Student: The target is an excisionase from Comamonadaceae: MEPEWVLASKYQELTGVTPMAIHQRRKEGKWLDGTHCAVIGRRLYVNVKKADEWIKSQISKPRRAF

The starting nanobody, numbered sequentially, is: QVQLVESGGGLVQPGGSLRLSCAASGFNFRRYAMNWYRQVPGQGLEWVTSIYSSGYPEYADSVKGRFTVSRDNPKSTVSLQMNSLKPEDTGVYYCMALNLNNLPNAHWGQGTQVTVSS

This is the structural model for those sequences.
């Protein structure tokens, strides 16, 4: 079972999502501290489950007849 | 131009196995998370599994332990090994590519039919 919270660097290693993309999502209000991410001791952490749920919510369905 | 072509679907009895393949072209495959979704008759589109660029997989609870996703970056292919198939696994299986750093642009394949029936 993967840990719920991982360093942003570990999240990048697992998923390819860059820390720059994470910071942009935080700045835009798309990722919320305490939910998708957190800064603890000057380190950025990602909640893997919440991040995954958000990513799935952002995917538009194809325009074909689904 | 981006293409995703699924193959390997068919008719199989309950308890049987199938292996789906998705051949990708027209984009930097190594940078994309690859995903399998299915359209079940009378239901919406359902996420089945994902495999990140690193090779790390995730599975829906309904398929854990029965399905195995894998990717071959040099060949630009993703595969889905489906074991212990059940009638509720019946549907059209779609391959989807997503750059997690450039949402929401998803590329979808045309689908391959999987039918699990006696």
């Amino acid at each position: 079972m993967e840990p719920e919270w991982v360093l942003a660097s570990k999240y990048q290693e697992l998923t390819g999502v860059t820390p720059m993309a994470i910071h942009q999502r935080r700045k835009e209000g798309k990722w919320l501290d305490g939910t998708h991410c957190a800064v603890i001791g000057r380190r950025l952490y990602v909640n893997v489950k919440k991040a995954d749920e958000w990513i799935k919510s952002q995917i538009s369905k194809p325009r074909r007849a689904f | 131009q981006v293409q995703l072509v699924e193959s390997g679907g068919g008719l199989v009895q309950p308890g049987g196995s199938l292996r789906l393949s998705c051949a990708a072209s027209g984009f930097n495959f190594r940078r994309y998370a690859m995903n399998w979704y299915r359209q079940v008759p009378g239901q919406g589109l359902e996420w089945v599994t994902s495999i990140y660029s690193s090779g790390y997989p995730e599975y829906a609870d309904s398929v854990k332990g029965r399905f195995t996703v894998s990717r071959d970056n040099p060949k630009s292919t993703v595969s889905l090994q489906m074991n212990s198939l059940k009638p509720e696994d019946t549907g059209v299986y779609y391959c989807m590519a997503l750059n997690l750093n450039n949402l929401p642009n998803a590329h979808w394949g045309q689908g391959t039919q999987v039918t699990v029936s006696s």

All structures and effects on binding here are a prediction model's informed guesses, not measurements.

What does the first step, p.Glu58Leu + p.Pro104Ser, do to the binder?

Tutor: Glu58, in CDR2, sits near the target's Asp52, and Pro104, in CDR3, grazes the target's Gln58 and Ser60. The variant ranks higher and becomes the current lead. Leu58 packs against Asp52, while Ser104 makes no lasting contact. Separating two negative charges plausibly helps, though the changes come together and neither can take sole credit.

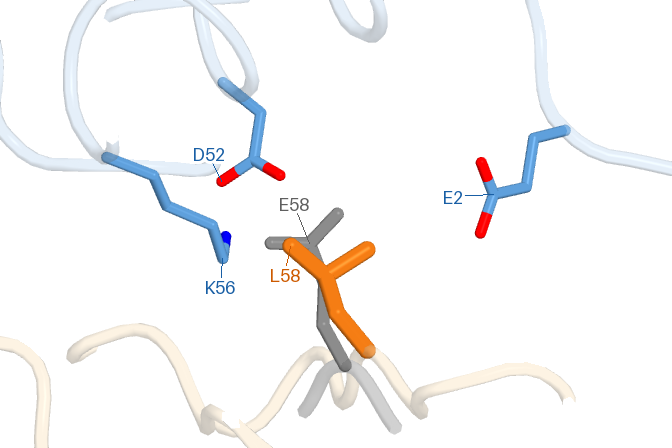
The p.Glu58Leu site near target Asp52 and Lys56, with the old side chain gray, the new one orange and target residues blue. Only one of the repeated predictions is pictured each time, with dashes for its possible hydrogen bonds; a bond that most other predictions lack is treated as absent in the text.

Student: What about p.Ser53Gly + p.Leu98Ile + p.Leu100Pro?

Tutor: In CDR2, Ser53 brushes target residues Leu14 to Gly16. In CDR3, Leu98 rests on the target's Ile59, and Leu100 lies against Thr15, Val17 and Ile55, its backbone hydrogen-bonded to Arg25. By the model, this design is more likely to bind, so all three changes carry forward. Pro100 keeps Val17 and the Arg25 bond, Gly53 and Ile98 have no stable contacts, and binder Tyr52 leaves Leu14. The contacts don't explain the gain; perhaps proline stiffens the loop in a useful shape.

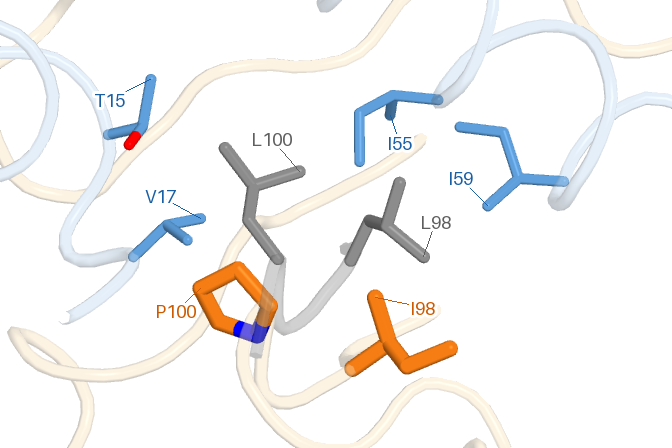
Changes p.Leu100Pro and p.Leu98Ile with target Thr15, Val17, Ile55 and Ile59.

Student: How does p.Asn101Ile fare?

Tutor: Asn101, in CDR3, hydrogen-bonds to the target backbone at Gly16 and Thr18 and leans on Val17. The ranking is essentially unchanged, and the current lead stays. Ile101 keeps the Val17 contact without the hydrogen bonds. Those bonds therefore seem dispensable here, possibly because a branched, nonpolar side chain against valine makes up for them.

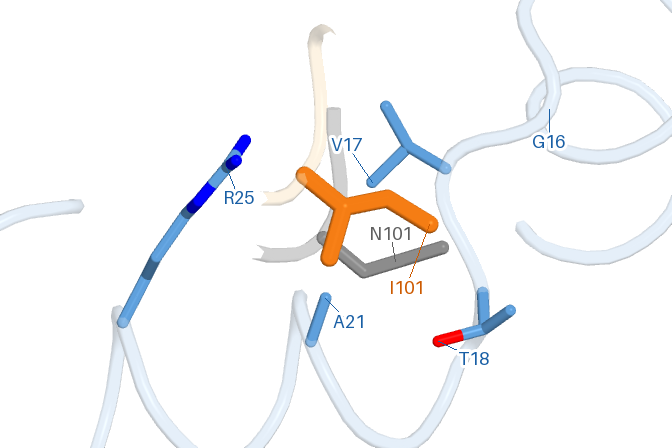
Change p.Asn101Ile beside target Gly16, Val17 and Thr18.

Student: And p.Tyr52Leu?

Tutor: The binder's Tyr52, in CDR2, rests against the target's Thr15. This variant is expected to be a much weaker binder. Leu52 meets the target's Asp52 and Ile55 instead, and the nanobody shifts: its Ser54 and Tyr56 both lose Leu14, and Ser54 bonds to Asp52. The broad tyrosine ring may set the position of the whole loop, which hydrophobicity alone apparently cannot do.

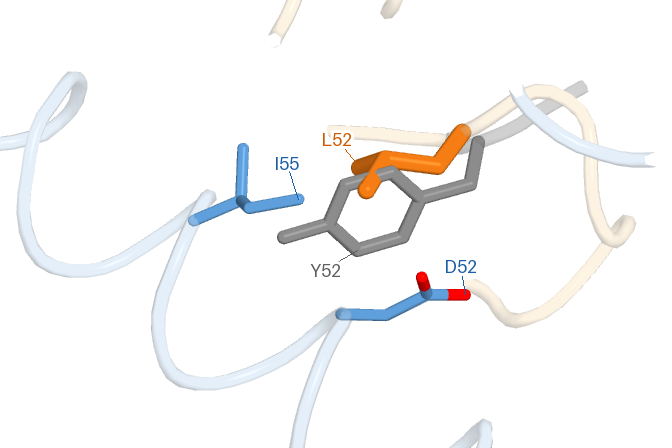
Change p.Tyr52Leu with target Asp52 and Ile55, the old binder overlaid on the new pose.

Student: What happens with p.Tyr52His + p.Pro100Leu?

Tutor: Tyr52 again starts on the target's Thr15, while Pro100 touches Val17 and bonds through its backbone to Arg25. The pair ranks far below the current lead. Yet His52 still reaches Thr15, and Leu100 retains proline's contacts and adds Ile55, so the contacts offer little explanation. A smaller, more polar ring, a looser CDR3, or both could be responsible.

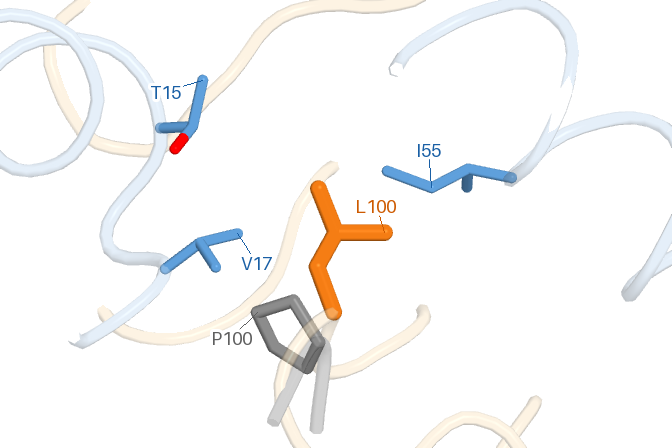
Change p.Pro100Leu among target Thr15, Val17 and Ile55.

Student: Suppose the changes are p.Pro100Leu + p.Asn101Asp?

Tutor: Both binder residues touch the target's Val17, with Pro100 bonded to Arg25 and Asn101 to the Gly16 and Thr18 backbone. The model finds this variant much less likely to bind. Leu100 keeps the Arg25 bond and reaches Ile55, and Asp101 bonds to both the backbone and side chain of Thr18. Neither holds Val17, and binder Tyr56 loses Leu14. Aspartate lacks asparagine's donor group and is costly to bury, which may compound the loss of proline.

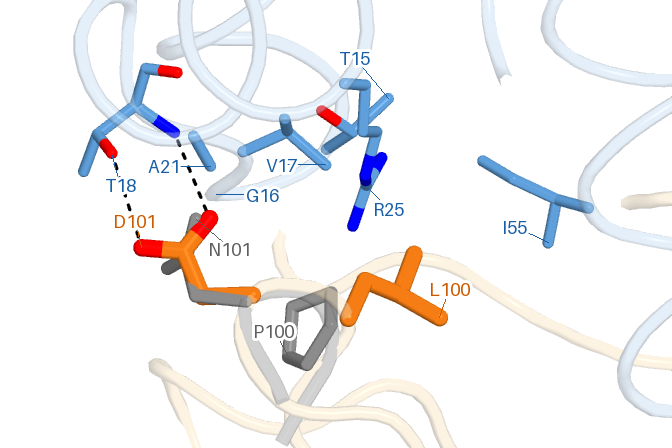
Changes p.Asn101Asp and p.Pro100Leu with target Gly16, Val17, Thr18, Arg25 and Ile55.

Student: What does p.Tyr56Ser do?

Tutor: Tyr56, in CDR2, covers the target's Leu14 and Val48, both in helices. The variant ranks much lower. Ser56 only skims Leu14, and in the binder's framework Trp108 loses the target's Pro62. With just one change, the inference is fairly direct: serine is probably too small and polar to cover this hydrophobic patch.

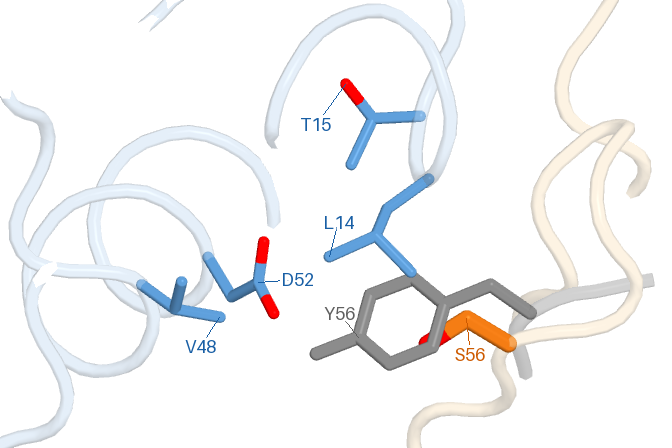
Change p.Tyr56Ser next to target Leu14 and Val48.

Student: How about p.Pro100Ile + p.Asn101Phe + p.Leu103Val?

Tutor: Pro100 and Asn101 hold the target's Gly16 to Thr18 loop, with Pro100 also bonded to Arg25. Further along CDR3, Leu103 lies against the target's Trp54, Ile55 and Gln58. A far weaker binder is expected. Val103 keeps those three partners, and Ile100 touches Gly16 and Val17 and retains the Arg25 bond, but Phe101 makes only glancing contact. Its ring may fit the loop poorly, though the other changes could contribute.

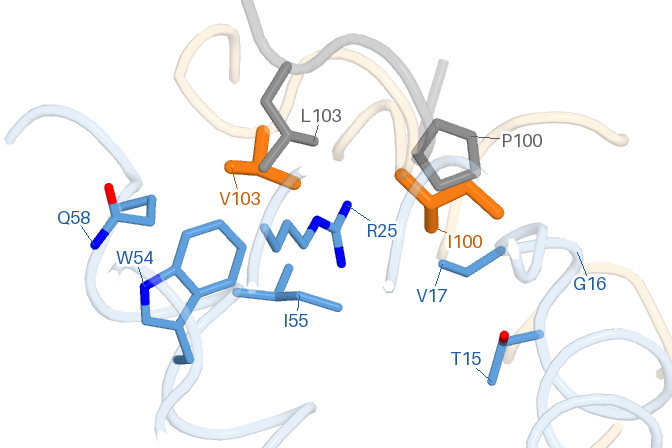
Changes p.Leu103Val and p.Pro100Ile with target Val17, Arg25, Trp54, Ile55 and Gln58.

Student: And p.Tyr52Gln + p.Tyr56Arg?

Tutor: These binder tyrosines cover the target's Thr15, Leu14 and Val48. By the model, binding becomes far less likely. No reliable arrangement of the complex emerges, so there are no new contacts to interpret. Flexible polar side chains are presumably poor substitutes for two flat rings on a largely nonpolar surface.

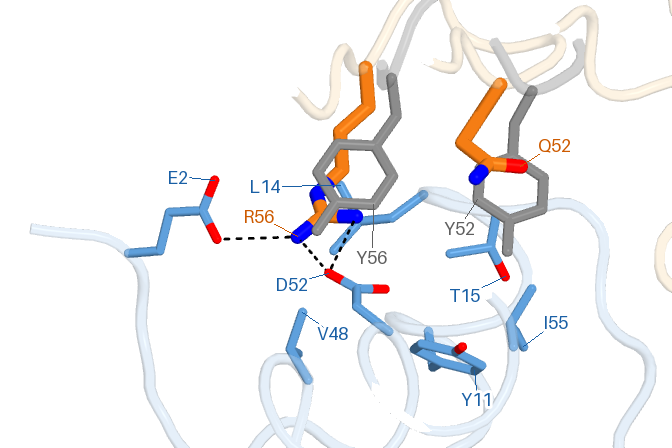
Changes p.Tyr56Arg and p.Tyr52Gln near target Leu14, Thr15, Val48 and Asp52.

Student: What comes of p.Leu58His + p.Asn101His?

Tutor: The binder's Leu58 rests on target Asp52, and Asn101 touches Val17 while bonding to the Gly16 and Thr18 backbone. This design falls far down the ranking, and the model cannot place it on the target with confidence. A rigid, polar ring might be awkward at either site, but the pair doesn't reveal which.

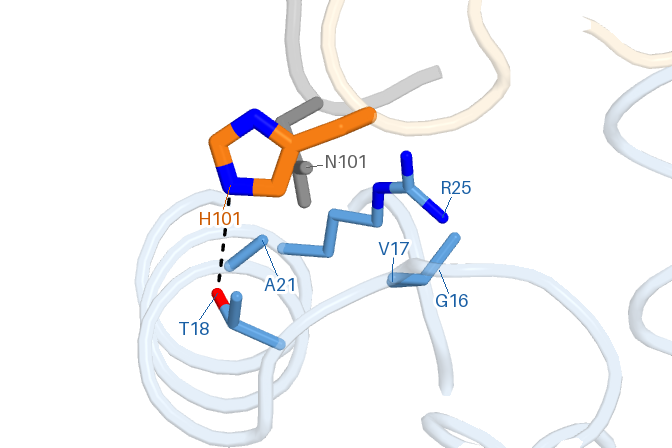
Change p.Asn101His by target Gly16, Val17 and Thr18.

Student: What about p.Ala106Tyr?

Tutor: Ala106, in CDR3, has no consistent contact with the target. The variant is expected to be a stronger binder and takes over as the current lead. Tyr106 just reaches the target's Arg63, and the binder's Trp108 gains contact with Arg64. Aromatic rings pair well with arginine, so tyrosine may help settle this end of the target, although its own contact is light.

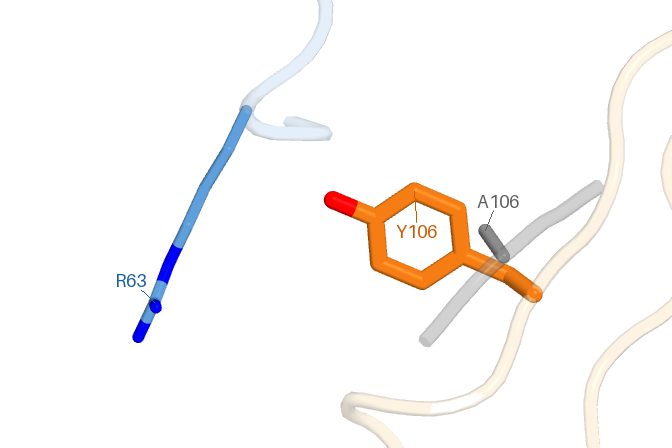
Change p.Ala106Tyr with target Arg63.

Student: How does p.Ser50Met + p.Tyr56Asn + p.Asn101Lys compare?

Tutor: In the current lead, CDR2's Ser50 grazes the target's Ile59. Tyr56 lies on Leu14 and Asp52, hydrogen-bonding to the latter, and Asn101 has its two bonds plus contacts with Val17 and Ala21. The combination ranks lower. Met50 reaches Ile55 and Ile59, but Asn56 scarcely meets Leu14, and Lys101 rests on Thr18 and Ala21 without the bonds or Val17. Those losses probably outweigh whatever methionine adds.

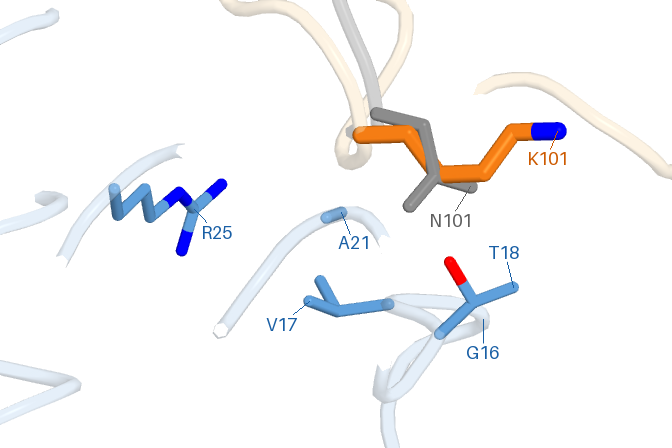
Change p.Asn101Lys with target Val17, Thr18 and Ala21.

Student: And p.Tyr52Arg + p.Ile98Val?

Tutor: Tyr52 sits on the target's Thr15, and Ile98 lightly touches its Ile59. The model rates this variant much less likely to bind and finds no dependable binding position. Trading a ring for a long, charged side chain is the likelier cause, since valine merely trims a marginal contact, but neither change is isolated.

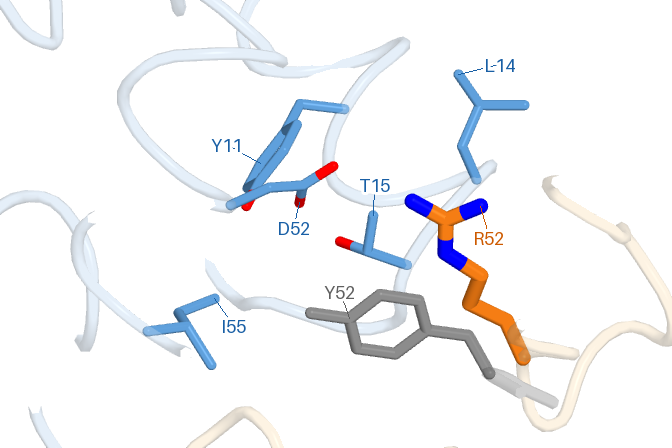
Change p.Tyr52Arg near target Leu14, Thr15, Asp52 and Ile55.

Student: What does p.Pro57Ala do?

Tutor: Pro57 lies in CDR2 between the binder's Tyr56 and Leu58, with no regular target contact of its own. A weaker binder is expected. Ala57 makes no such contact either, so contacts cannot account for it. Proline restricts the backbone and may keep its two neighbours aimed at the target.

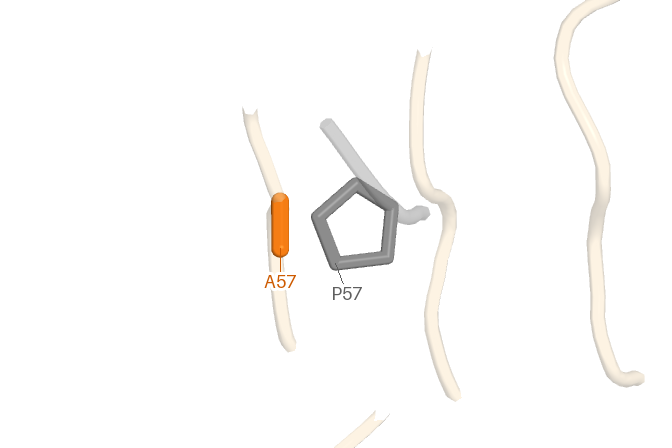
The p.Pro57Ala site, with no target residue close enough to draw.

Student: What about p.Tyr52Thr + p.Tyr59Leu + p.Tyr106Leu?

Tutor: Tyr52 rests on the target's Thr15, while Tyr59, in CDR2, brushes Lys56 and Tyr106 brushes Arg63. The result ranks well below the current lead. Thr52 touches Leu14 and Thr15 and bonds to the Leu14 backbone, but neither leucine holds a contact. In the framework, Tyr37 loses the target's Pro62 and Trp108 loses Arg64. The new bond seems unable to compensate for three missing rings.

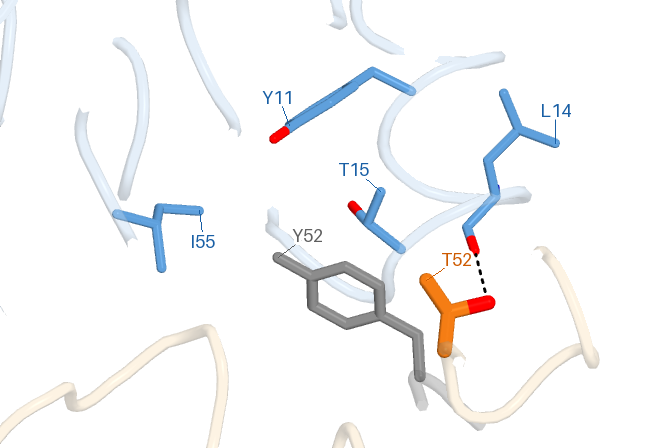
Change p.Tyr52Thr beside target Leu14 and Thr15.

Student: How does p.Ser50Gly + p.Tyr52Asn fare?

Tutor: Ser50 is just within reach of the target's Ile59, and Tyr52 lies against Thr15. This pair is expected to bind far more weakly, and its placement on the target is too uncertain to read. Shrinking both residues may leave a gap at the interface, and glycine could also loosen CDR2.

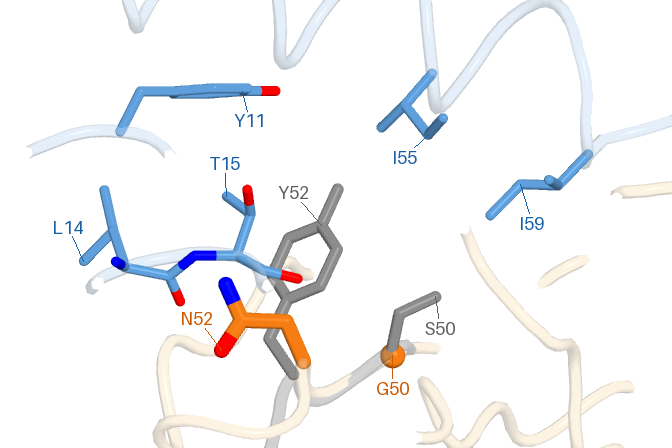
Changes p.Tyr52Asn and p.Ser50Gly near target Thr15, Ile55 and Ile59, the variant overlaid on the earlier design's pose.

Student: And p.Tyr56Val + p.Asn101Leu?

Tutor: Tyr56 covers the target's Leu14 and bonds to Asp52, while Asn101 bonds to Gly16 and Thr18 and touches Val17 and Ala21. Binding is less likely, by the model. Val56 keeps only Leu14, and Leu101 lies on Gly16 and Val17. The nanobody shifts, its Asn35 gaining a bond to the target's Lys56 while Tyr37 and Trp47 lose Ile59. Since isoleucine is tolerated at binder position 101, the missing tyrosine is the stronger suspect, though leucine may fit differently.

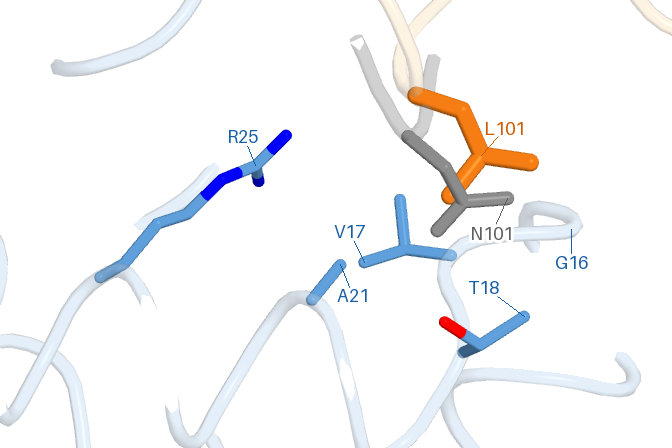
Change p.Asn101Leu with target Gly16, Val17 and Thr18.

Student: What does p.Tyr52His do on its own?

Tutor: Tyr52 starts against the target's Thr15. The variant ranks far lower. His52 keeps Thr15 and adds a hydrogen bond to target Asp52, but the nanobody moves: its Tyr37 loses Pro62 and the bond to the Ile59 backbone, and Leu45 loses Phe66. Even a smaller aromatic ring apparently fails to hold the same orientation. This change alone could also explain the earlier drop with p.Tyr52His + p.Pro100Leu.

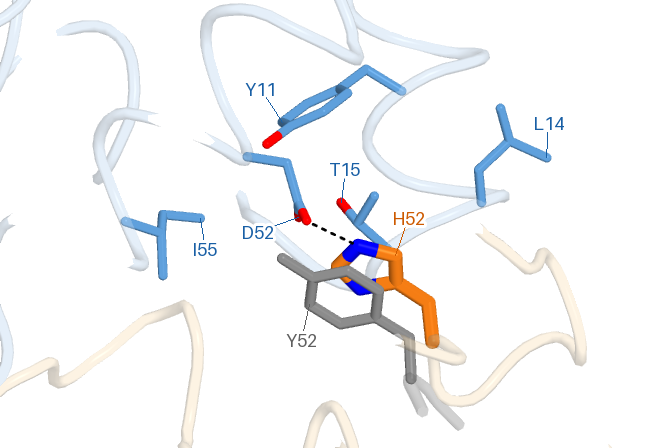
Change p.Tyr52His with target Thr15 and Asp52.

Student: Which design comes out best overall?

Tutor: The one carrying p.Ser53Gly + p.Glu58Leu + p.Leu98Ile + p.Leu100Pro + p.Pro104Ser + p.Ala106Tyr. It ranks far higher than the start, and its interface is predicted with confidence.

Its sequence is: QVQLVESGGGLVQPGGSLRLSCAASGFNFRRYAMNWYRQVPGQGLEWVTSIYGSGYPLYADSVKGRFTVSRDNPKSTVSLQMNSLKPEDTGVYYCMAINPNNLSNYHWGQGTQVTVSS

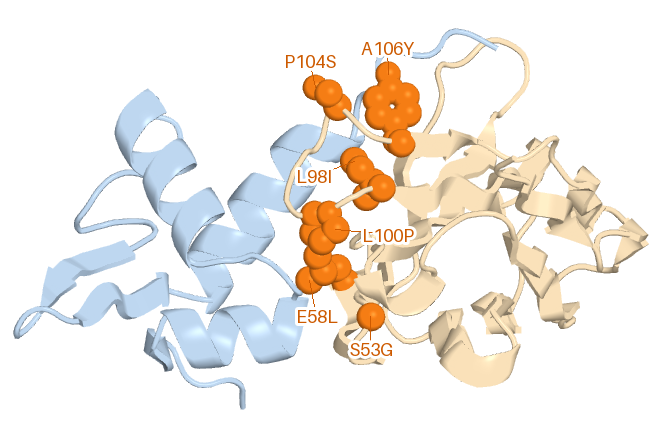
The whole final complex, target pale blue and binder pale orange, with side chains that differ from the start as orange spheres.

Student: So what does this target want from a binder?

Tutor: The predictions favor tyrosines at binder positions 52 and 56, covering the target's Thr15 and Leu14, with Tyr56 bonding to Asp52. Every design replacing either ranks lower. Around them, they favor Ser54 bonding to the Leu14 backbone, proline at 57, and an uncharged leucine at 58 against target Asp52 and Lys56.

In CDR3, they favor Pro100, its backbone bonded to Arg25, although proline is never tested alone. Position 101 takes asparagine or isoleucine against Val17, Leu103 covers Trp54, Ile55 and Gln58, and a tyrosine at 106 helps near Arg63. The unchanged framework residues Tyr37, Leu45, Trp47, Tyr94 and Trp108 provide a largely aromatic surface for the target's stretch from Lys56 to Phe66.

The predictions argue against replacing either CDR2 tyrosine or Pro57 and, less firmly because the changes come in groups, against an acid near target Asp52 or a charged or aromatic residue at binder position 101. They give little reward for a new hydrogen bond when the surrounding fit is lost.